# Editing a minibinder against an Actinomycetes HEPN domain-containing protein

Target sequence: MKSSLDSTYDRYRESILDVPIAVQQDLHLYMCVRLSGYLEQLLHQAISAYVSDSVGGAAARSFALSWFRNAPNLSPKALEDLIGRFGEIWSGELKDLLDVGNKRDSLGTLIKIRNDTAHGKSYAGRLANVSSYKELVDDLHGWVMARMID

Starting binder: SEEEYRRRERAFDEVVAKIRAKLDAGEDVSVEDLVAILKEAIRGLSLGEKRMVVLEGLDAAQTAQSGRQSDEDLDRLFDEMVRNYADILEAD

In silico complex, binder last:
Amino acid sequence: MKSSLDSTYDRYRESILDVPIAVQQDLHLYMCVRLSGYLEQLLHQAISAYVSDSVGGAAARSFALSWFRNAPNLSPKALEDLIGRFGEIWSGELKDLLDVGNKRDSLGTLIKIRNDTAHGKSYAGRLANVSSYKELVDDLHGWVMARMID
Amino acid sequence: SEEEYRRRERAFDEVVAKIRAKLDAGEDVSVEDLVAILKEAIRGLSLGEKRMVVLEGLDAAQTAQSGRQSDEDLDRLFDEMVRNYADILEAD
Repeated sequence: MKSSLDSTYDRYRESILDVPIAVQQDLHLYMCVRLSGYLEQLLHQAISAYVSDSVGGAAARSFALSWFRNAPNLSPKALEDLIGRFGEIWSGELKDLLDVGNKRDSLGTLIKIRNDTAHGKSYAGRLANVSSYKELVDDLHGWVMARMID
Repeated sequence: SEEEYRRRERAFDEVVAKIRAKLDAGEDVSVEDLVAILKEAIRGLSLGEKRMVVLEGLDAAQTAQSGRQSDEDLDRLFDEMVRNYADILEAD
């Protein structure tokens, strides 16, 4: 899953300046969709795996997993609230991660782009900032893997 | 809007179903296959909806084949789909 995302991002970086301007804007949008989609899948799969491995009773496991019927909301506040269900240590680590540079704003912008995709809004400057969104995704990937999988 | 979301979701589900059907039959999804699948699925959609379905469909085809195809073949699919992109969007 992550290796496929990394490969797609590398192809995007290699190809972007060789295509017409109109296609460039849509490729930026595609990468934003791909990056936000990856975060949704990552969190859903990692939380499900963590709960499945950590909860010993089948009934308790089924109850805990029922809270994750759909992909999680990824706005910065919603993500902090979700992670806060696992306690103050993880919540604090996530807050620290999001407070580095522009990571919190990047997450908020990425999710807004995903949610607004077909509404005709201009994102020209924000869409071109795909490398910042990829860096955010890489940081969140590493944190999620370290806490929930590894 | 909710109506727009439902139209895109239905179109995307059709694309995924057709990709899956080819892979389940033991076939690869060629550039020609994906172009035909996308053109059929986006009929009647607005330009914004078409863009979204096409880009998500390319992602779905790449993801579904990443364990079956070489990176070189997947790169070729990506490059050819980029070359066909404008023609796909003009289909109706």

All structures and outcomes here are computed predictions, with no experimental confirmation.

## Round 1: Y85F

Binder Y85, in helix 4, lies against target V23 and D26 and hydrogen-bonds to D26. How does Y85F fare against the starting design, our first reference?

It is predicted to fare worse, with no reliable binding pose. The missing hydroxyl probably helps anchor the ring.

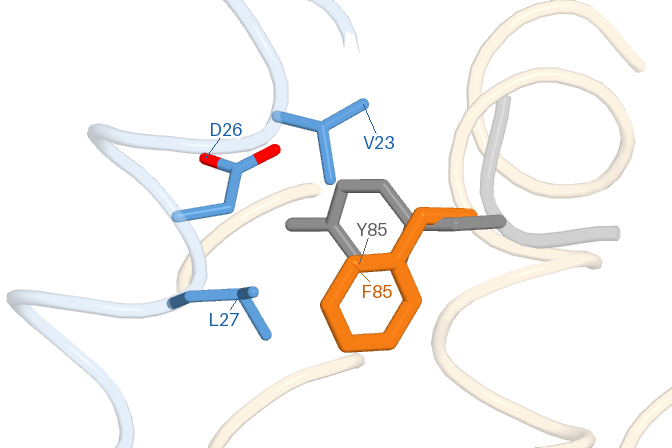
Y85F near target V23, D26 and L27, with the old side chain gray, the new one orange and target residues blue. Throughout, dashed lines are the polar contacts of just the one model drawn; the text follows the consensus of the predictions, so the two can differ.

## Round 2: T63D

Binder T63, in helix 3, grazes target S4 and R34. Will T63D bind worse?

Yes, in the prediction, which leaves its placement uncertain. A nearby arginine apparently does not guarantee that an acid fits.

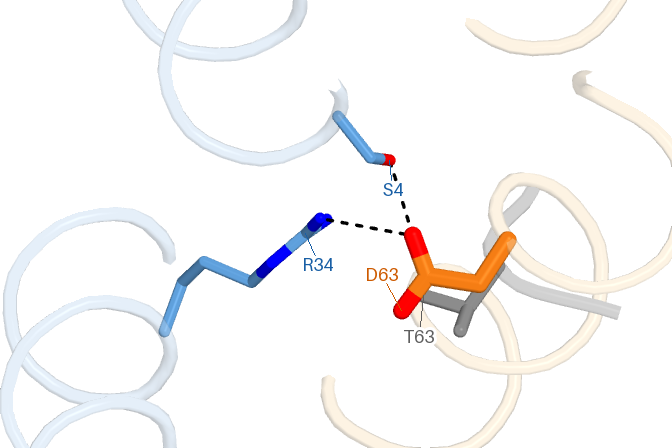
T63D near target S4 and R34.

## Round 3: R51I

Binder R51, in helix 3, forms a salt bridge with target D26. Does R51I enhance affinity, reduce it or leave it alone?

It reduces predicted affinity, and no convincing complex emerges. Isoleucine cannot pair with the acid, which likely explains the loss.

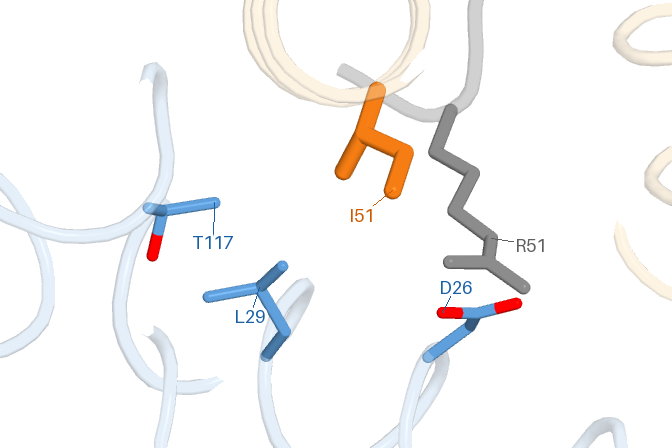
R51I near target D26, L29 and T117.

## Round 4: E56F

Binder E56, in helix 3, forms a salt bridge with target R114. How does E56F affect recognition?

Predicted recognition improves greatly, and this variant becomes the reference. F56 rests on target V33, R114, T117 and A118, while binder M52 shifts from T117 to A118. Covering this largely nonpolar patch seems worth more than the charge pair.

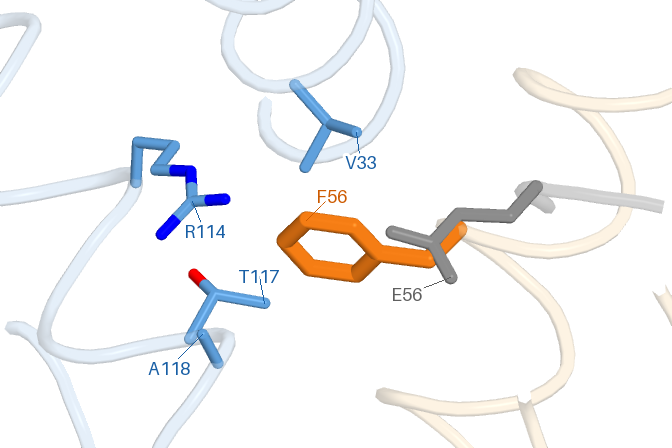
E56F with target V33, R114, T117 and A118.

## Round 5: F56L + Q62R + F78L

Binder F56 covers that patch, Q62 brushes target T8, Y30 and R34, and F78, in helix 4, contacts T8, R11, Y12, L27 and Y30. Could these edits cost some grip?

Yes, the modelled grip loosens sharply, leaving no dependable pose. Losing two rings is a plausible cause, though the arginine may contribute.

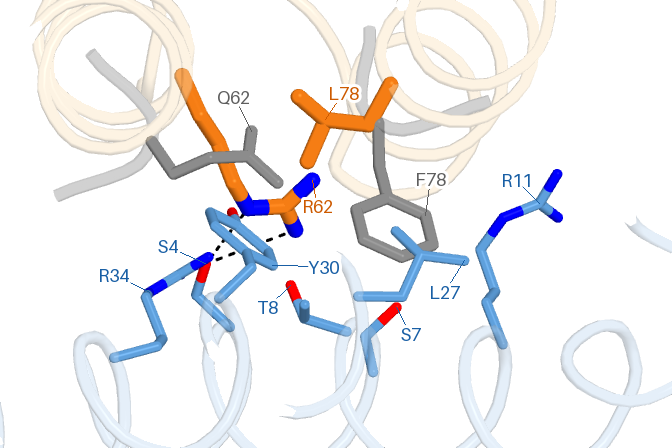
F78L and Q62R near target T8, R11, L27, Y30 and R34.

## Round 6: L58E

Binder L58, in helix 3, leans on target Y30. How does L58E compare with the reference?

It is predicted to fare far worse and finds no clear placement. A charge is probably costly against this aromatic surface.

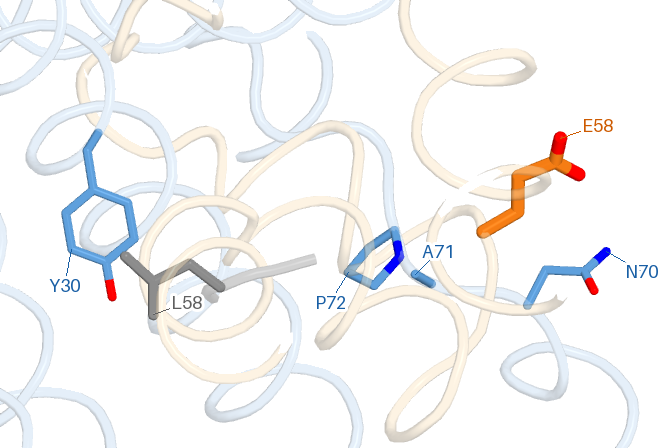
L58E, overlaid on the reference pose, near target Y30.

## Round 7: T63N + D71K + D79W

In the reference, binder T63 hydrogen-bonds to target R34. In helix 4, D71 hydrogen-bonds to S3 and touches S7, while D79 pairs with R11. Will the variant bind worse?

Yes, it is expected to. W79 spreads over target R11, Y12, S15, V19 and L27, but all three polar links vanish and binder F78 loses R11 and Y12. The tryptophan may displace useful packing.

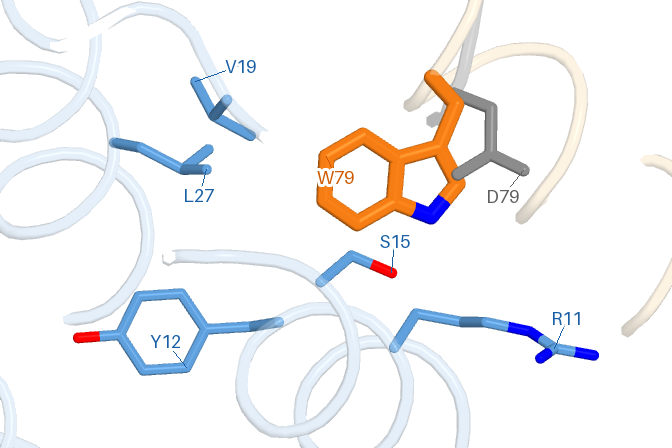
D79W with target R11, Y12, S15, V19 and L27.

## Round 8: D59N + L74M

Binder D59, in helix 3, touches target V33 and forms a salt bridge with R34. L74, in helix 4, skims S4. Is this pair affinity-enhancing, reducing or neutral?

It strongly enhances predicted affinity, and both edits enter the reference. N59 sits against target Y30 and V33, binder Q62 reaches R34, and M74 still only skims S4. A neutral amide may suit this partly nonpolar spot, but neither edit is tested alone.

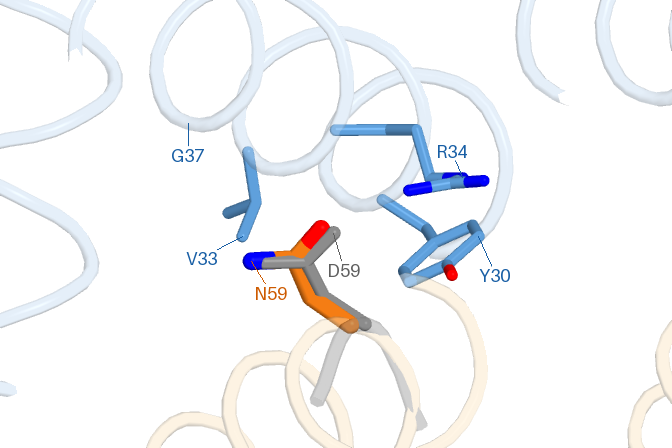
D59N near target Y30, V33 and R34.

## Round 9: R8A + D28V + F78Y

Binder R8, in helix 1, hydrogen-bonds to the backbone of target A118 and touches H119. D28, in a loop, has no lasting target contact, and F78 lies among T8, R11, Y12, L27 and Y30. What happens to recognition?

It is predicted to improve, and all three edits carry forward. A8 and V28 make no stable contact, and Y78 keeps every partner except L27. Binder V82 picks up L27, and Y5 meets H119. These shifts do not reveal which edit helps.

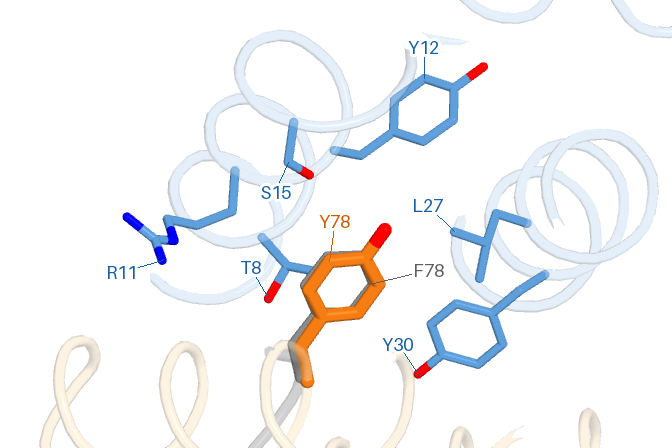
F78Y near target T8, R11, Y12, L27 and Y30.

## Round 10: N59A + Q62R + D75A

Binder N59 now touches target V33 and R34, and Q62 hydrogen-bonds to Y30. D75, in helix 4, hydrogen-bonds to S7 and touches R11. Could the grip suffer?

Yes, the computed grip is much weaker. A59 and R62 contact only R34, and A75 only R11. Two lost hydrogen bonds and neighbouring positive charges could each matter.

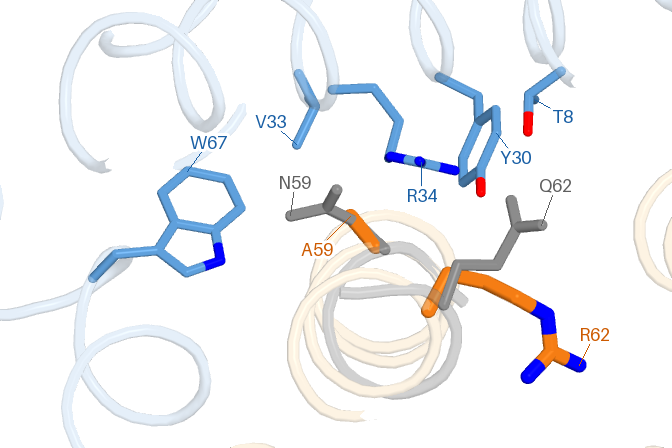
N59A and Q62R near target Y30, V33 and R34.

## Round 11: G48Q + S66W + L89Y

Binder G48 and S66, in helix 3, and L89, in helix 4, lightly touch target G120, M1 and S4, and D26, respectively. How do larger side chains fare?

Far worse, by prediction. Q48 meets G120, W66 covers M1, S4, R34 and Q41, and Y89 stays marginal. The added contacts do not explain the decline.

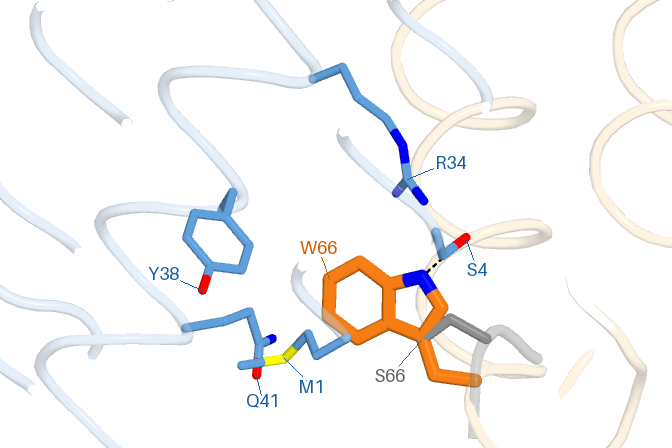
S66W with target M1, S4, R34 and Q41.

## Round 12: F56L + Q62A

Binder F56 spans target V33, R114, T117 and A118, and Q62 hydrogen-bonds to Y30. Will this pair bind worse?

Yes, weaker binding is predicted. L56 retains only A118, and A62 touches R34 without the Y30 bond. Either loss could be responsible.

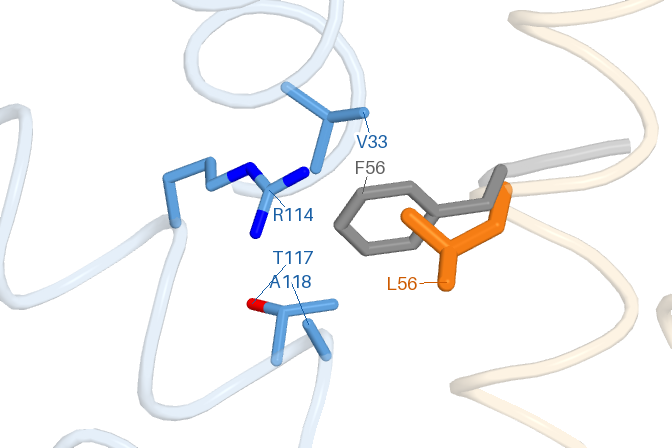
F56L near target V33, R114, T117 and A118.

## Round 13: F56Y + Y78W + Y85F

Binder F56 covers the patch around target A118, Y78 sits among T8, R11, Y12 and Y30, and Y85 contacts V23 and D26. How would you classify their joint effect on affinity?

It is a large predicted reduction. Y56 adds a hydrogen bond to the R114 backbone and W78 adds L27, but F85 loses V23 and its hydrogen bond to D26. Binder T63 and D71 also lose hydrogen bonds. Y85F is suspect after round 1, though the others are not cleared.

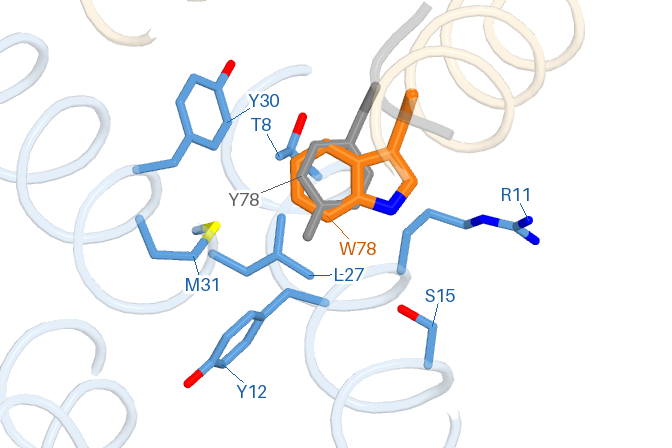
Y78W with target T8, R11, Y12, L27 and Y30.

## Round 14: L55I

Binder L55, in helix 3, nestles against target L29 and Y30. What does L55I do to recognition?

Modelled recognition suffers. I55 keeps both partners and adds V33, while binder M52 loses T117. Branching nearer the backbone may disturb the fit.

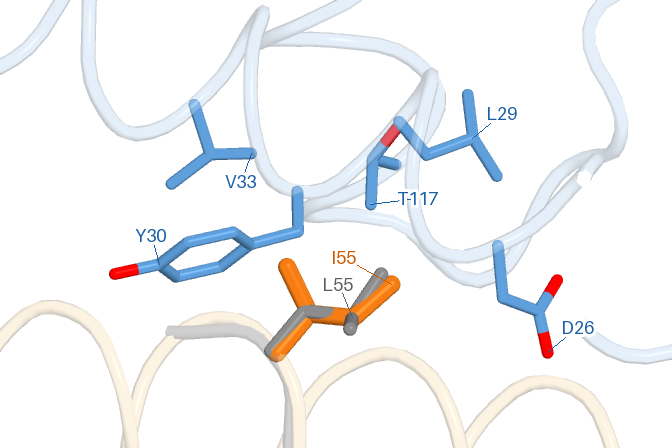
L55I with target L29, Y30 and V33.

## Round 15: L55E

Could L55E, at that same contact with target L29 and Y30, cost some grip?

Yes, the predicted loss is large, and no trustworthy pose remains. Glutamate would put a charge against nonpolar surface and near acidic target D26, both probably unfavorable.

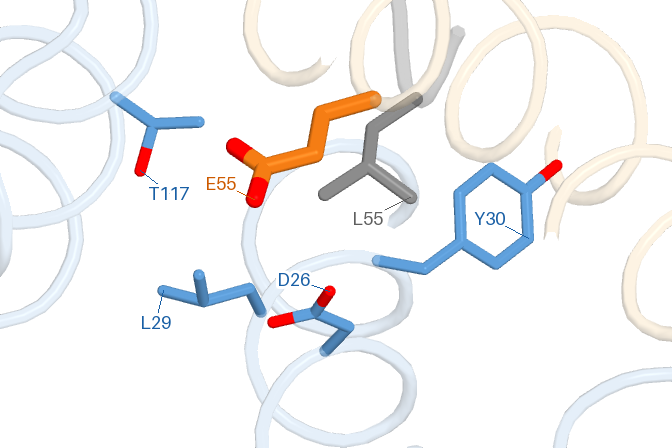
L55E, overlaid on the reference pose, near target D26, L29 and Y30.

## Round 16: Y85N

Binder Y85 rests on target V23 and D26 and hydrogen-bonds to the latter. How does Y85N fare?

Far worse in the prediction. N85 keeps the hydrogen bond but loses the packing. Together with round 1, this suggests that both ring and hydroxyl matter.

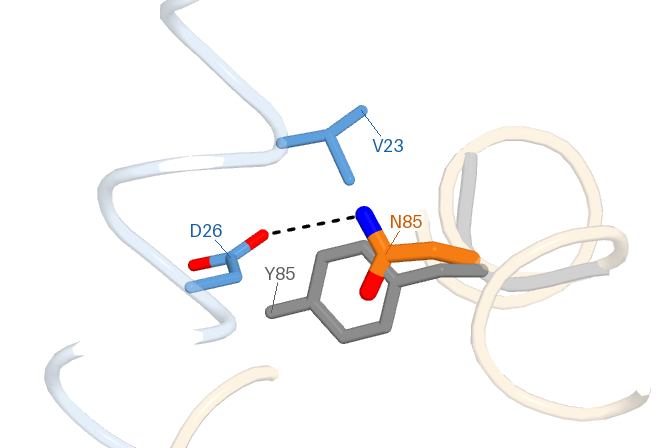
Y85N near target V23 and D26.

## Round 17: G48S + L55R

Binder G48 grazes target G120, and L55 lies on L29 and Y30. Will the variant bind worse?

Yes, it is expected to bind far worse, with no settled pose. Position 55 probably tolerates neither charge, although G48S could share the blame.

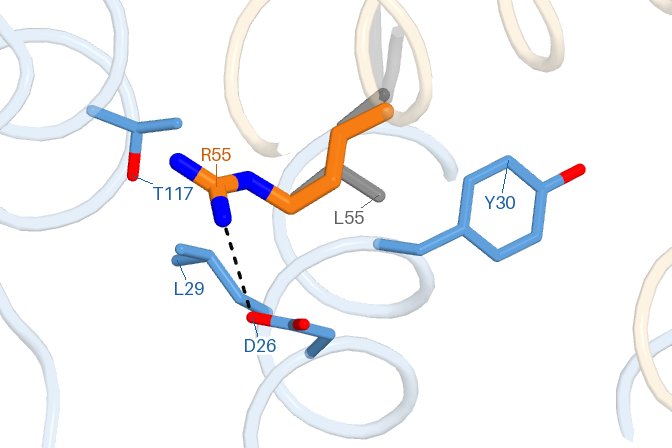
L55R near target D26, L29 and Y30.

## Round 18: N59A

Binder N59 contacts target V33 and R34. Is N59A alone enhancing, reducing or neutral?

It reduces predicted affinity. A59 keeps only R34, and binder T63 loses its hydrogen bond there, suggesting that alanine is too small. The steeper fall in round 10 implies an added cost from Q62R, D75A or both.

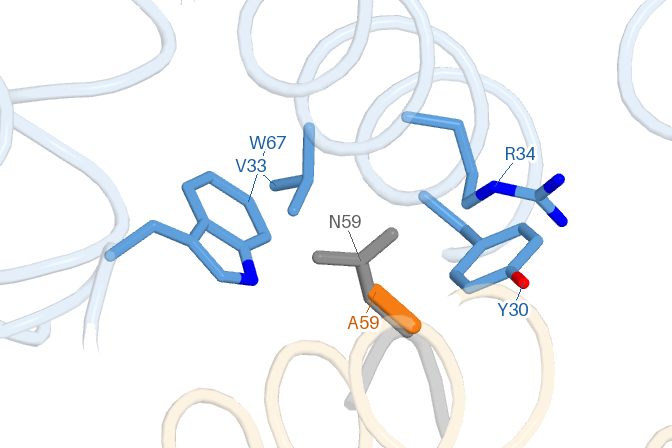
N59A near target Y30, V33 and R34.

## What the target wants

The best design comes from round 9 and carries R8A + D28V + E56F + D59N + L74M + F78Y. Its interface is confidently modelled, and it is predicted to bind far better than the start.

Final binder: SEEEYRRAERAFDEVVAKIRAKLDAGEVVSVEDLVAILKEAIRGLSLGEKRMVVLFGLNAAQTAQSGRQSDEDMDRLYDEMVRNYADILEAD

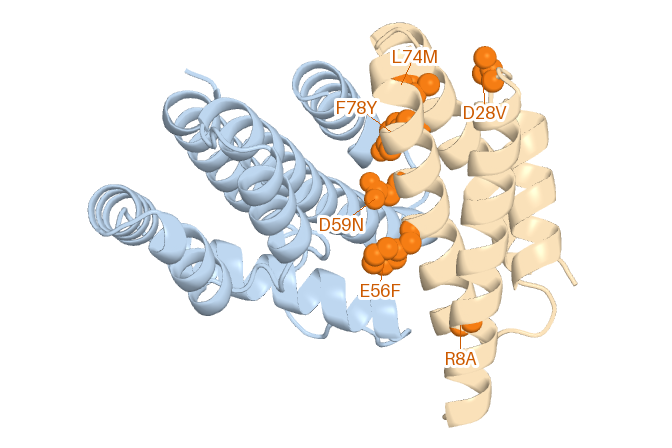
The final complex, with the target pale blue, the binder pale orange and side chains that differ from the start as orange spheres.

On binder helix 3, the predictions favor a nonpolar core: leucine at 55 and 58 against target Y30, and phenylalanine at 56 across V33, R114, T117 and A118. Beside it, they favor arginine at 51 for target D26 and a neutral amide at 59.

On helix 4, they favor an aromatic ring at 78 near target R11 and Y12, and tyrosine at 85, which both packs and hydrogen-bonds to D26. Binder Q62, T63, D71, D75 and D79 supply polar links that seem worth keeping, though the evidence comes mostly from combined edits.

The predictions argue against charges at 55 or 58, aspartate at 63, smaller side chains at 56, 59 or 85, and bulk added at the rim merely to gain contacts.